# Designing a minibinder for an ERCC4 domain protein

A tryptophan on a strand, flanked in the site by a phenylalanine and a cysteine, is the landmark of this target, an ERCC4 domain-containing protein from Atopobiaceae. The sequence shown may be just one domain. All structures and binding outcomes here are computed predictions, not measurements.

Target: MPKTKPKALGTAWETDVVRYTRSQLGDERIERRALHGSKDMGDIHGLFAHGYEGIIECKRVRDMGAKALAEYQRQTLDERENADADFALLVVKNFNHSVGEAFCWVTMRDLARIALPLMVCDGWLDASDETWVCMPYSTACALMRGDR

Starting binder, 80 residues: MSKIEEAIELVEKIFKENGLKLSKANKEALKENFEKNSDKLSKKSPEEWEEIVEDAMERAKGFSPEIATVIILVLIFLAL

Structure prediction before any mutation:
Amino acid sequence: MPKTKPKALGTAWETDVVRYTRSQLGDERIERRALHGSKDMGDIHGLFAHGYEGIIECKRVRDMGAKALAEYQRQTLDERENADADFALLVVKNFNHSVGEAFCWVTMRDLARIALPLMVCDGWLDASDETWVCMPYSTACALMRGDR
Amino acid sequence: MSKIEEAIELVEKIFKENGLKLSKANKEALKENFEKNSDKLSKKSPEEWEEIVEDAMERAKGFSPEIATVIILVLIFLAL
């Protein structure tokens, strides 16, 4: 029985995230990015929330340590800049759990954008781009929908 | 038990007392932030830390549990 190759498993994860996100936001503009050119611009684009445009970086890895997480976070911000996006989400597979239970990492700065309708304090839009928050991906989608 | 673990346990205790549950994702966020800000965290007394978390909990009332949790995390992180 042939085993699924690591690249195919990563592509399958991206596809799962696209399908879930489209379902949660009702937006077919969300799609996997075709790889053209020399710069990495994230795995998923066409994501809009509250007038902001975003990208998603998908990671399918087991046993992610603090060093690997920091590397993926740095990569995600580089990709946000390359894509000229307003926000970026790092969505890490939670093995044996639903897509909605995936680990969604986002900076405080970008969180203020996907959660704009909450606007809980002065200066939230100027929040740190160096401080990360993690939530279930279902929660991030609820924020992008404008749920309260 | 480390100061970081004590701080996370206090957050979890207050969440439980208020009918909220920290997800695995939420705990990862707390761990990362508290590790990066361990000096600032260590300078807060247990009483000061409890007040920060309880104030955040009060300010998040009226939202669904999952949204309230995000608001509380934001307020905790802004307090550091």
């Amino acid at each position: 029985m042939p085993k699924t190759k690591p690249k195919a498993l990563g592509t399958a994860w991206e596809t799962d995230v696209v399908r879930y996100t489209r379902s949660q936001l009702g937006d077919e503009r969300i799609e996997r990015r075709a790889l053209h050119g020399s710069k990495d611009m994230g795995d998923i684009h066409g994501l809009f929330a509250h007038g902001y445009e975003g990208i998603i970086e998908c990671k399918r890895v087991r046993d992610m340590g603090a060093k690997a997480l920091a590397e993926y976070q740095r990569q995600t911000l580089d990709e946000r800049e390359n894509a000229d996006a307003d926000f970026a989400l790092l969505v890490v597979k939670n093995f044996n759990h639903s897509v909605g239970e995936a680990f969604c990492w986002v900076t405080m700065r970008d969180l203020a954008r996907i959660a704009l309708p909450l606007m809980v304090c002065d200066g939230w839009l100027d929040a740190s781009d160096e401080t990360w928050v993690c939530m279930p991906y279902s929660t991030a989608c609820a924020l992008m929908r404008g749920d309260r | 038990m480390s100061k970081i673990e004590e701080a996370i346990e206090l957050v979890e205790k207050i969440f439980k007392e208020n009918g909220l549950k920290l997800s695995k994702a939420n705990k990862e966020a707390l761990k990362e932030n508290f590790e990066k800000n361990s000096d600032k965290l260590s300078k807060k007394s247990p009483e000061e830390w409890e007040e920060i978390v309880e104030d955040a909990m009060e300010r998040a009332k009226g939202f669904s549990p999952e949204i309230a949790t995000v608001i509380i995390l934001v307020l905790i992180f802004l307090a550091l």

The binder's helix 2 lies against the target's strands, around W105 and C134. Its helix 4 meets a nonpolar surface that includes the target's M108, L111, L118 and L143. Each design makes replacements in the current lead, initially the starting binder, and is compared with it.

## The two contact helices

Q: Binder A25 touches the target's F103, C134 and M135, while binder I67 touches its L118, L143 and R148. What do A25P and I67Q do?

A: Predicted binding is essentially unchanged, so neither is kept. The binder settles differently, with P25 against the target's W105. Q67 meets the target's T139 and L143 and hydrogen-bonds to its D147 backbone, perhaps offsetting lost contacts.

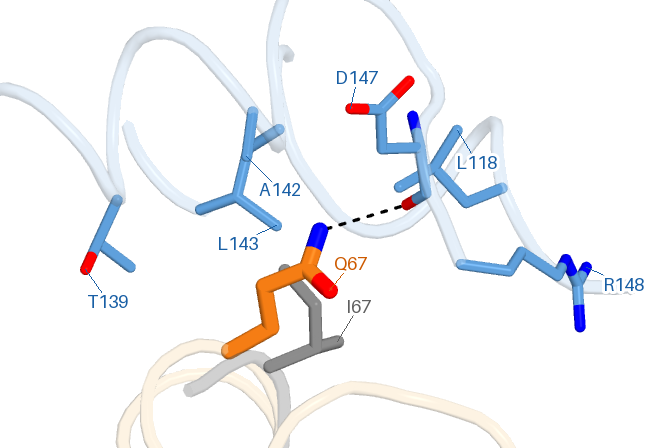
I67Q near the target's L118, L143 and D147, with the old side chain gray, the new one orange and target residues blue. Each close-up shows one of several predicted models, with close polar atoms joined by dashes; the discussion ignores those that don't recur across predictions.

Q: Binder S38 has no lasting contact with the target, and binder L73 only grazes its V133 and C134. How do S38L and L73I fare?

A: They leave predicted binding about the same, and the lead stands. L38 stays clear of the target, and I73 just brushes its V133. Both positions seem peripheral.

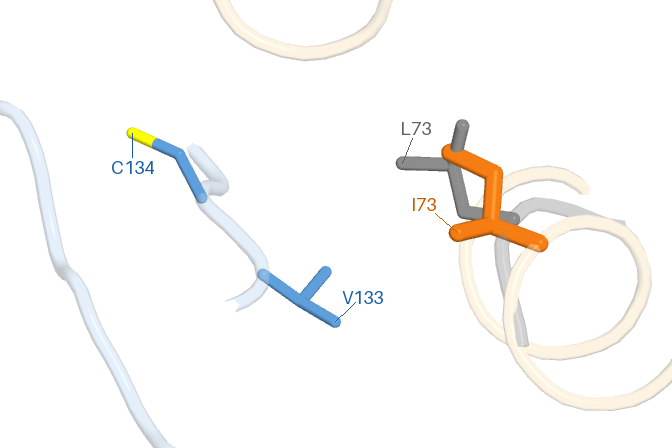
L73I beside the target's V133 and C134.

Q: Binder E32 hydrogen-bonds to the target's Q73 and touches its W105. Binder F77 rests on the target's M108, T131 and V133. What follows from E32G and F77M?

A: Predicted binding holds level, and both are dropped. G32 gives up its contacts, while M77 keeps the phenylalanine's partners. A flexible nonpolar chain apparently can stand in for the ring.

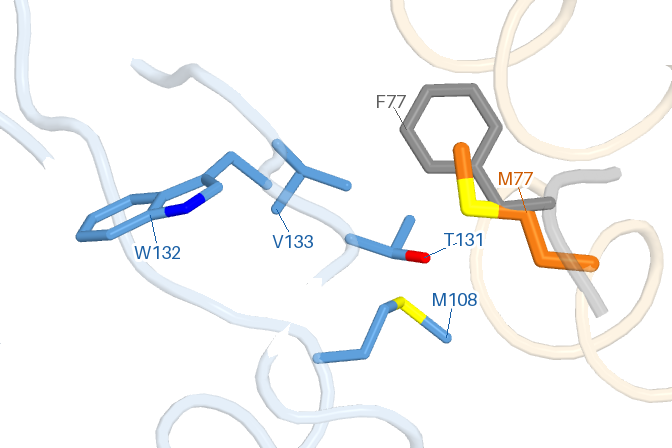
F77M with the target's M108, T131 and V133.

## Around the target's L118

Q: Binder F63, in a loop, lies against the target's L118 and R148, and binder L73 skims its V133 and C134. What about F63R with L73R?

A: Predicted binding is greatly reduced, and the pair is discarded. R63 hardly reaches the ring's former partners. R73 hydrogen-bonds to the target's C134 backbone, but binder I67 and V70 lose the target's L143 and L111, respectively. Charge near nonpolar surface may be the cause, though neither replacement can be blamed alone.

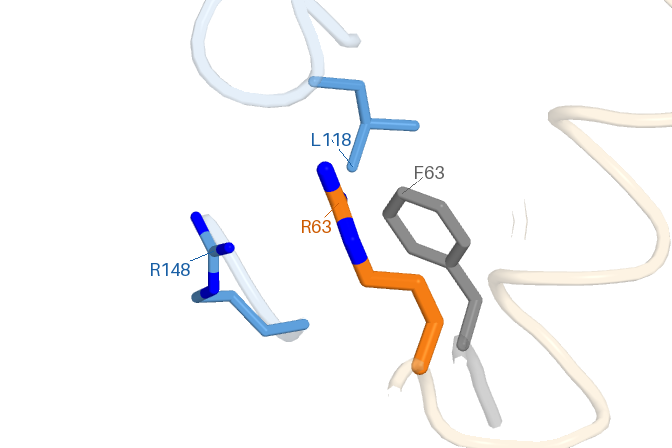
F63R near the target's L118 and R148.

Q: Binder R59, on helix 3, brushes the target's V120 and C121, while binder I71 nestles against its L118 and V120. What comes of R59Q and I71N?

A: The pair sharply reduces predicted binding and is set aside. Q59 grazes the target's V120, and N71 makes only faint contact with L118 and V120. Putting a polar amide in place of hydrophobic packing is the likelier cause, although it is not tested separately.

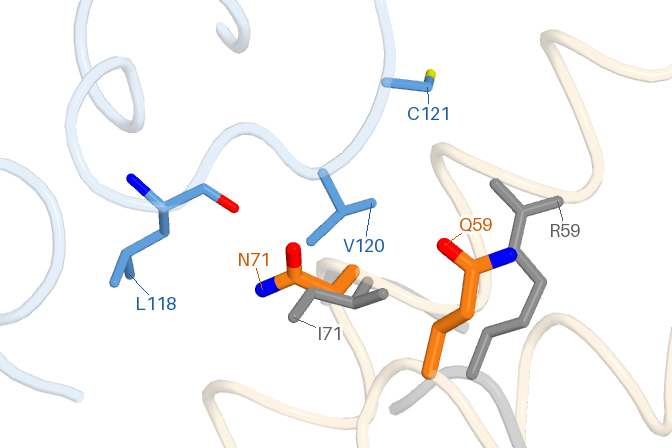
I71N and R59Q near the target's L118, V120 and C121.

## Along the target's strands

Q: Binder A29 sits against the target's V133 and C134. What does A29S do?

A: Predicted binding is improved, and this design becomes the current lead. S29 hydrogen-bonds to the target's C134 backbone, and binder N33 gains a bond to its W132 backbone. Serine probably suits this spot because it adds a hydroxyl with little bulk.

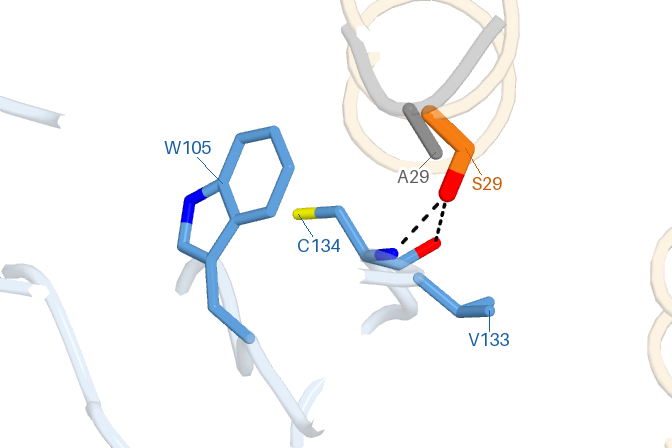
A29S beside the target's W105, V133 and C134.

Q: In the current lead, binder E28 touches the target's F103, W105 and C134, and binder E32 touches W105. How do E28L and E32Q compare?

A: Together they improve predicted binding, and both join S29 in the current lead. L28 lies on the target's F103 and W105. Q32 keeps W105 and hydrogen-bonds to the target's Q73, while binder N26 bonds to its C134 backbone. Removing charges beside aromatic rings may help, but the credit cannot be divided.

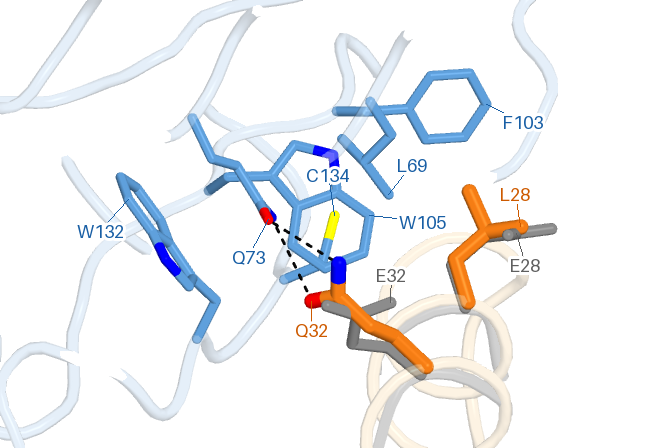
E28L and E32Q with the target's Q73, F103 and W105.

## The far end of helix 4

Q: Binder L78 touches the target's M108. What happens with L78K?

A: Predicted binding is about unchanged, so leucine stays. K78 still meets the target's M108 and hydrogen-bonds to its G123 backbone, while binder I71 and V74 lose some packing. These shifts may cancel.

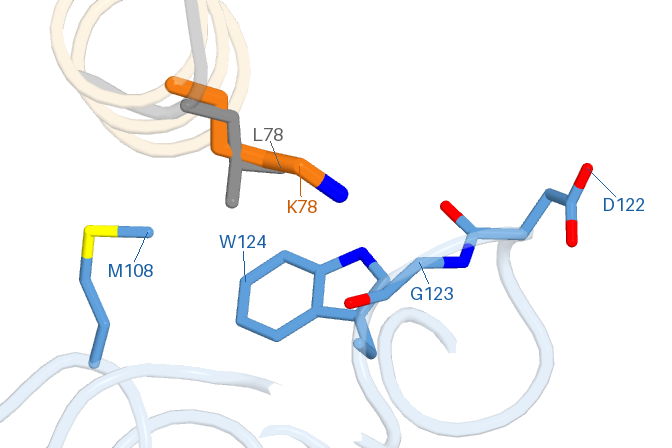
L78K near the target's M108 and G123.

Q: Binder L75 makes glancing contact with the target's C121. What is the effect of L75F?

A: There is no clear change in predicted binding, and the lead stands. F75 finds no consistent partner, so its extra nonpolar surface presumably goes unused.

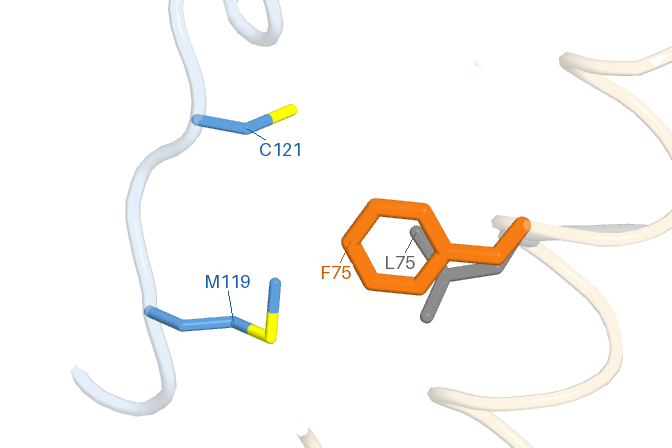
L75F near the target's M119 and C121.

## Helix 2 and the flanking loops

Q: Binder L28 covers the target's F103 and W105, and binder N33 hydrogen-bonds to its W132 backbone. What do L28A and N33V bring?

A: Predicted binding stays roughly level, and neither is adopted. A28 keeps only the target's W105, and V33 grazes its T131 and W132 without the bond. Binder A25 picks up the target's F103, possibly compensating.

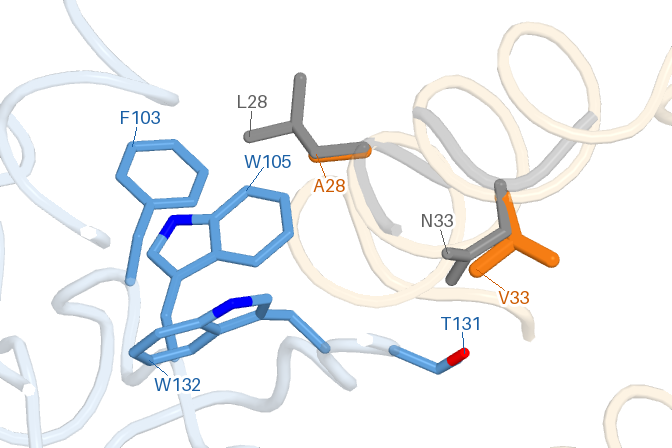
L28A and N33V with the target's F103, W105, T131 and W132.

Q: Binder F63 now contacts the target's L118, V120 and R148. How does F63Y fare?

A: With predicted binding essentially unchanged, phenylalanine remains. Y63 keeps the target's L118 and R148 and adds a hydrogen bond to R148, but loses V120. Either ring seems to serve.

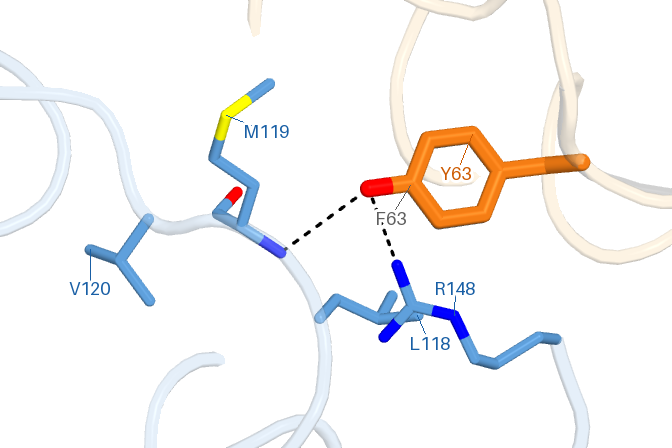
F63Y among the target's L118, V120 and R148.

Q: Binder S23 touches the target's P136, and binder S64 shares a backbone hydrogen bond with its R148. What about S23W and S64W?

A: Predicted binding hardly moves, so the serines stay. W23 still meets the target's P136, and W64 keeps the backbone bond while leaning on R148. Contacts lost elsewhere may offset the added surface.

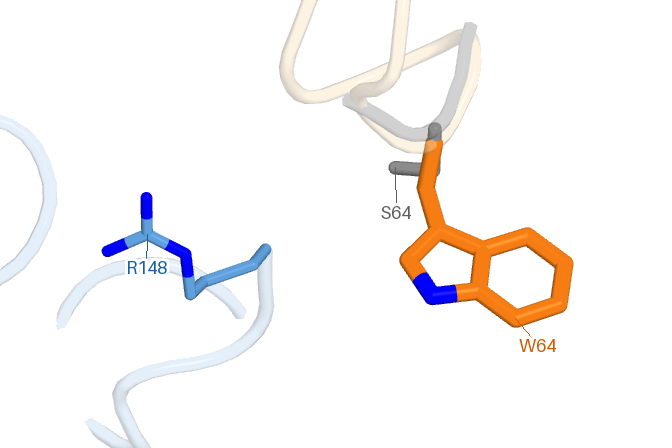
S64W beside the target's R148.

## Around the target's C134 and W105

Q: Binder S29 touches the target's W105, V133 and C134 and bonds to the C134 backbone. Binder E66 hydrogen-bonds to the side chain and backbone of the target's T139. What do S29V and E66Q do?

A: Predicted binding is reduced, and the lead is retained. V29 loses the target's C134, and Q66 touches its T139 without hydrogen bonding. Either loss could be responsible, as could valine's branched bulk.

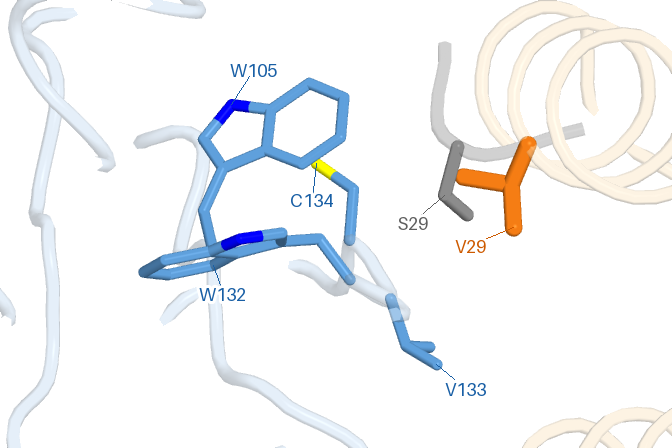
S29V beside the target's W105, V133 and C134.

Q: Binder L28 rests on the target's F103 and W105. What follows from L28M?

A: This leaves predicted binding much as it is, and leucine stays. M28 reaches both rings, suggesting that an unbranched nonpolar chain does the same job.

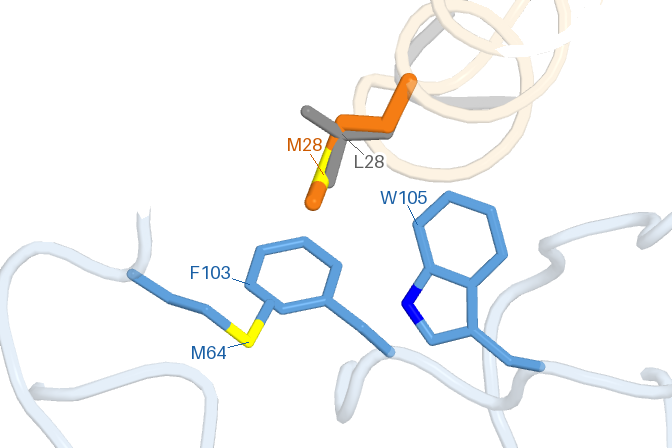
L28M with the target's F103 and W105.

Q: What about L28I, replacing the same leucine against the target's F103 and W105?

A: Predicted binding is effectively unchanged, and the lead stands. I28 also meets both rings, though binder Q32 loses its bond to the target's Q73. Exact shape seems to matter little at this position.

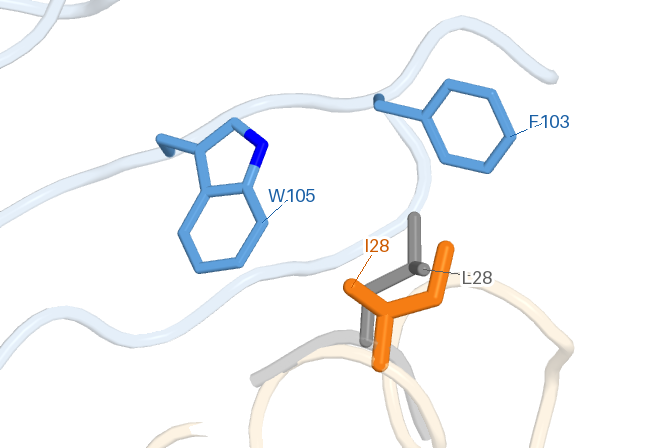
L28I with the target's F103 and W105.

Q: Binder S29 lies against the target's W105, V133 and C134, bonding to the C134 backbone. What does S29E do?

A: Predicted binding is greatly reduced, so serine stays. E29 keeps the same partners and a backbone bond, so its own contacts do not explain the drop. Binder S23, K24 and A25 each lose a contact, hinting that a long, charged side chain fits poorly and disturbs this end of helix 2.

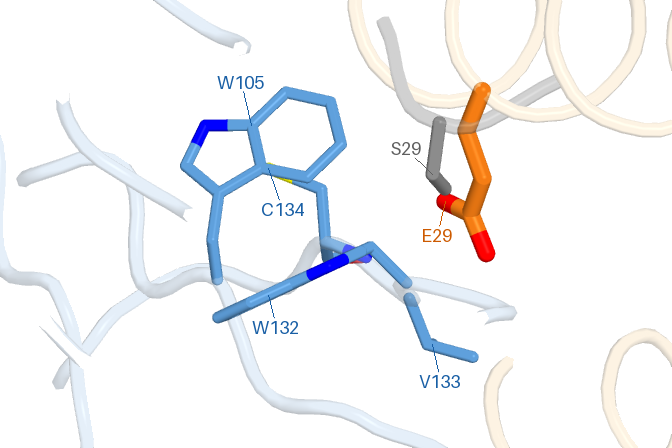
S29E beside the target's W105, V133 and C134.

## What the target wants

The best design overall carries E28L, A29S and E32Q. Its predicted binding is greatly improved over the start, and its interface is modelled with confidence.

Best design: MSKIEEAIELVEKIFKENGLKLSKANKLSLKQNFEKNSDKLSKKSPEEWEEIVEDAMERAKGFSPEIATVIILVLIFLAL

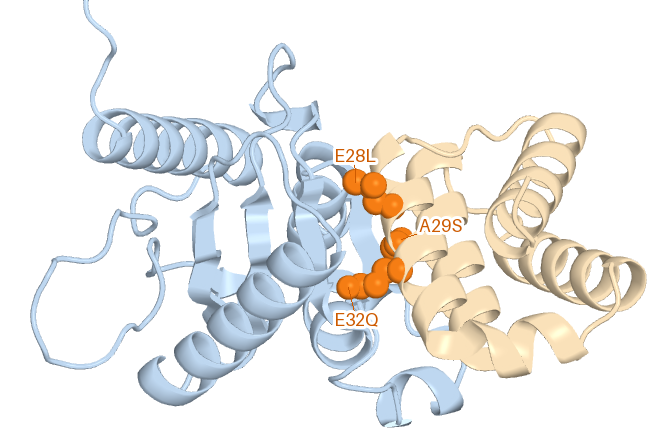
The final complex, with the target pale blue, the binder pale orange and side chains that differ from the start as orange spheres.

On helix 2, the predictions favor a small hydrogen-bonding residue, serine, at binder position 29, facing the target's C134 backbone. They also favor an uncharged pair beside the target's W105: leucine, methionine or isoleucine at binder position 28, with glutamine at 32.

On the other side, they favor keeping an aromatic ring at binder position 63 and nonpolar I71 against the target's L118, and keeping binder E66 at the target's T139, though the evidence for needing these comes from paired replacements. Binder I67, V70, V74 and F77 supply further hydrophobic packing, with some latitude at 67 and 77.

The predictions argue against glutamate at binder position 29, and suggest caution with valine there, arginine at 63 or 73, and asparagine at 71. Extra bulk at binder positions 23, 64 and 75 brings no predicted gain.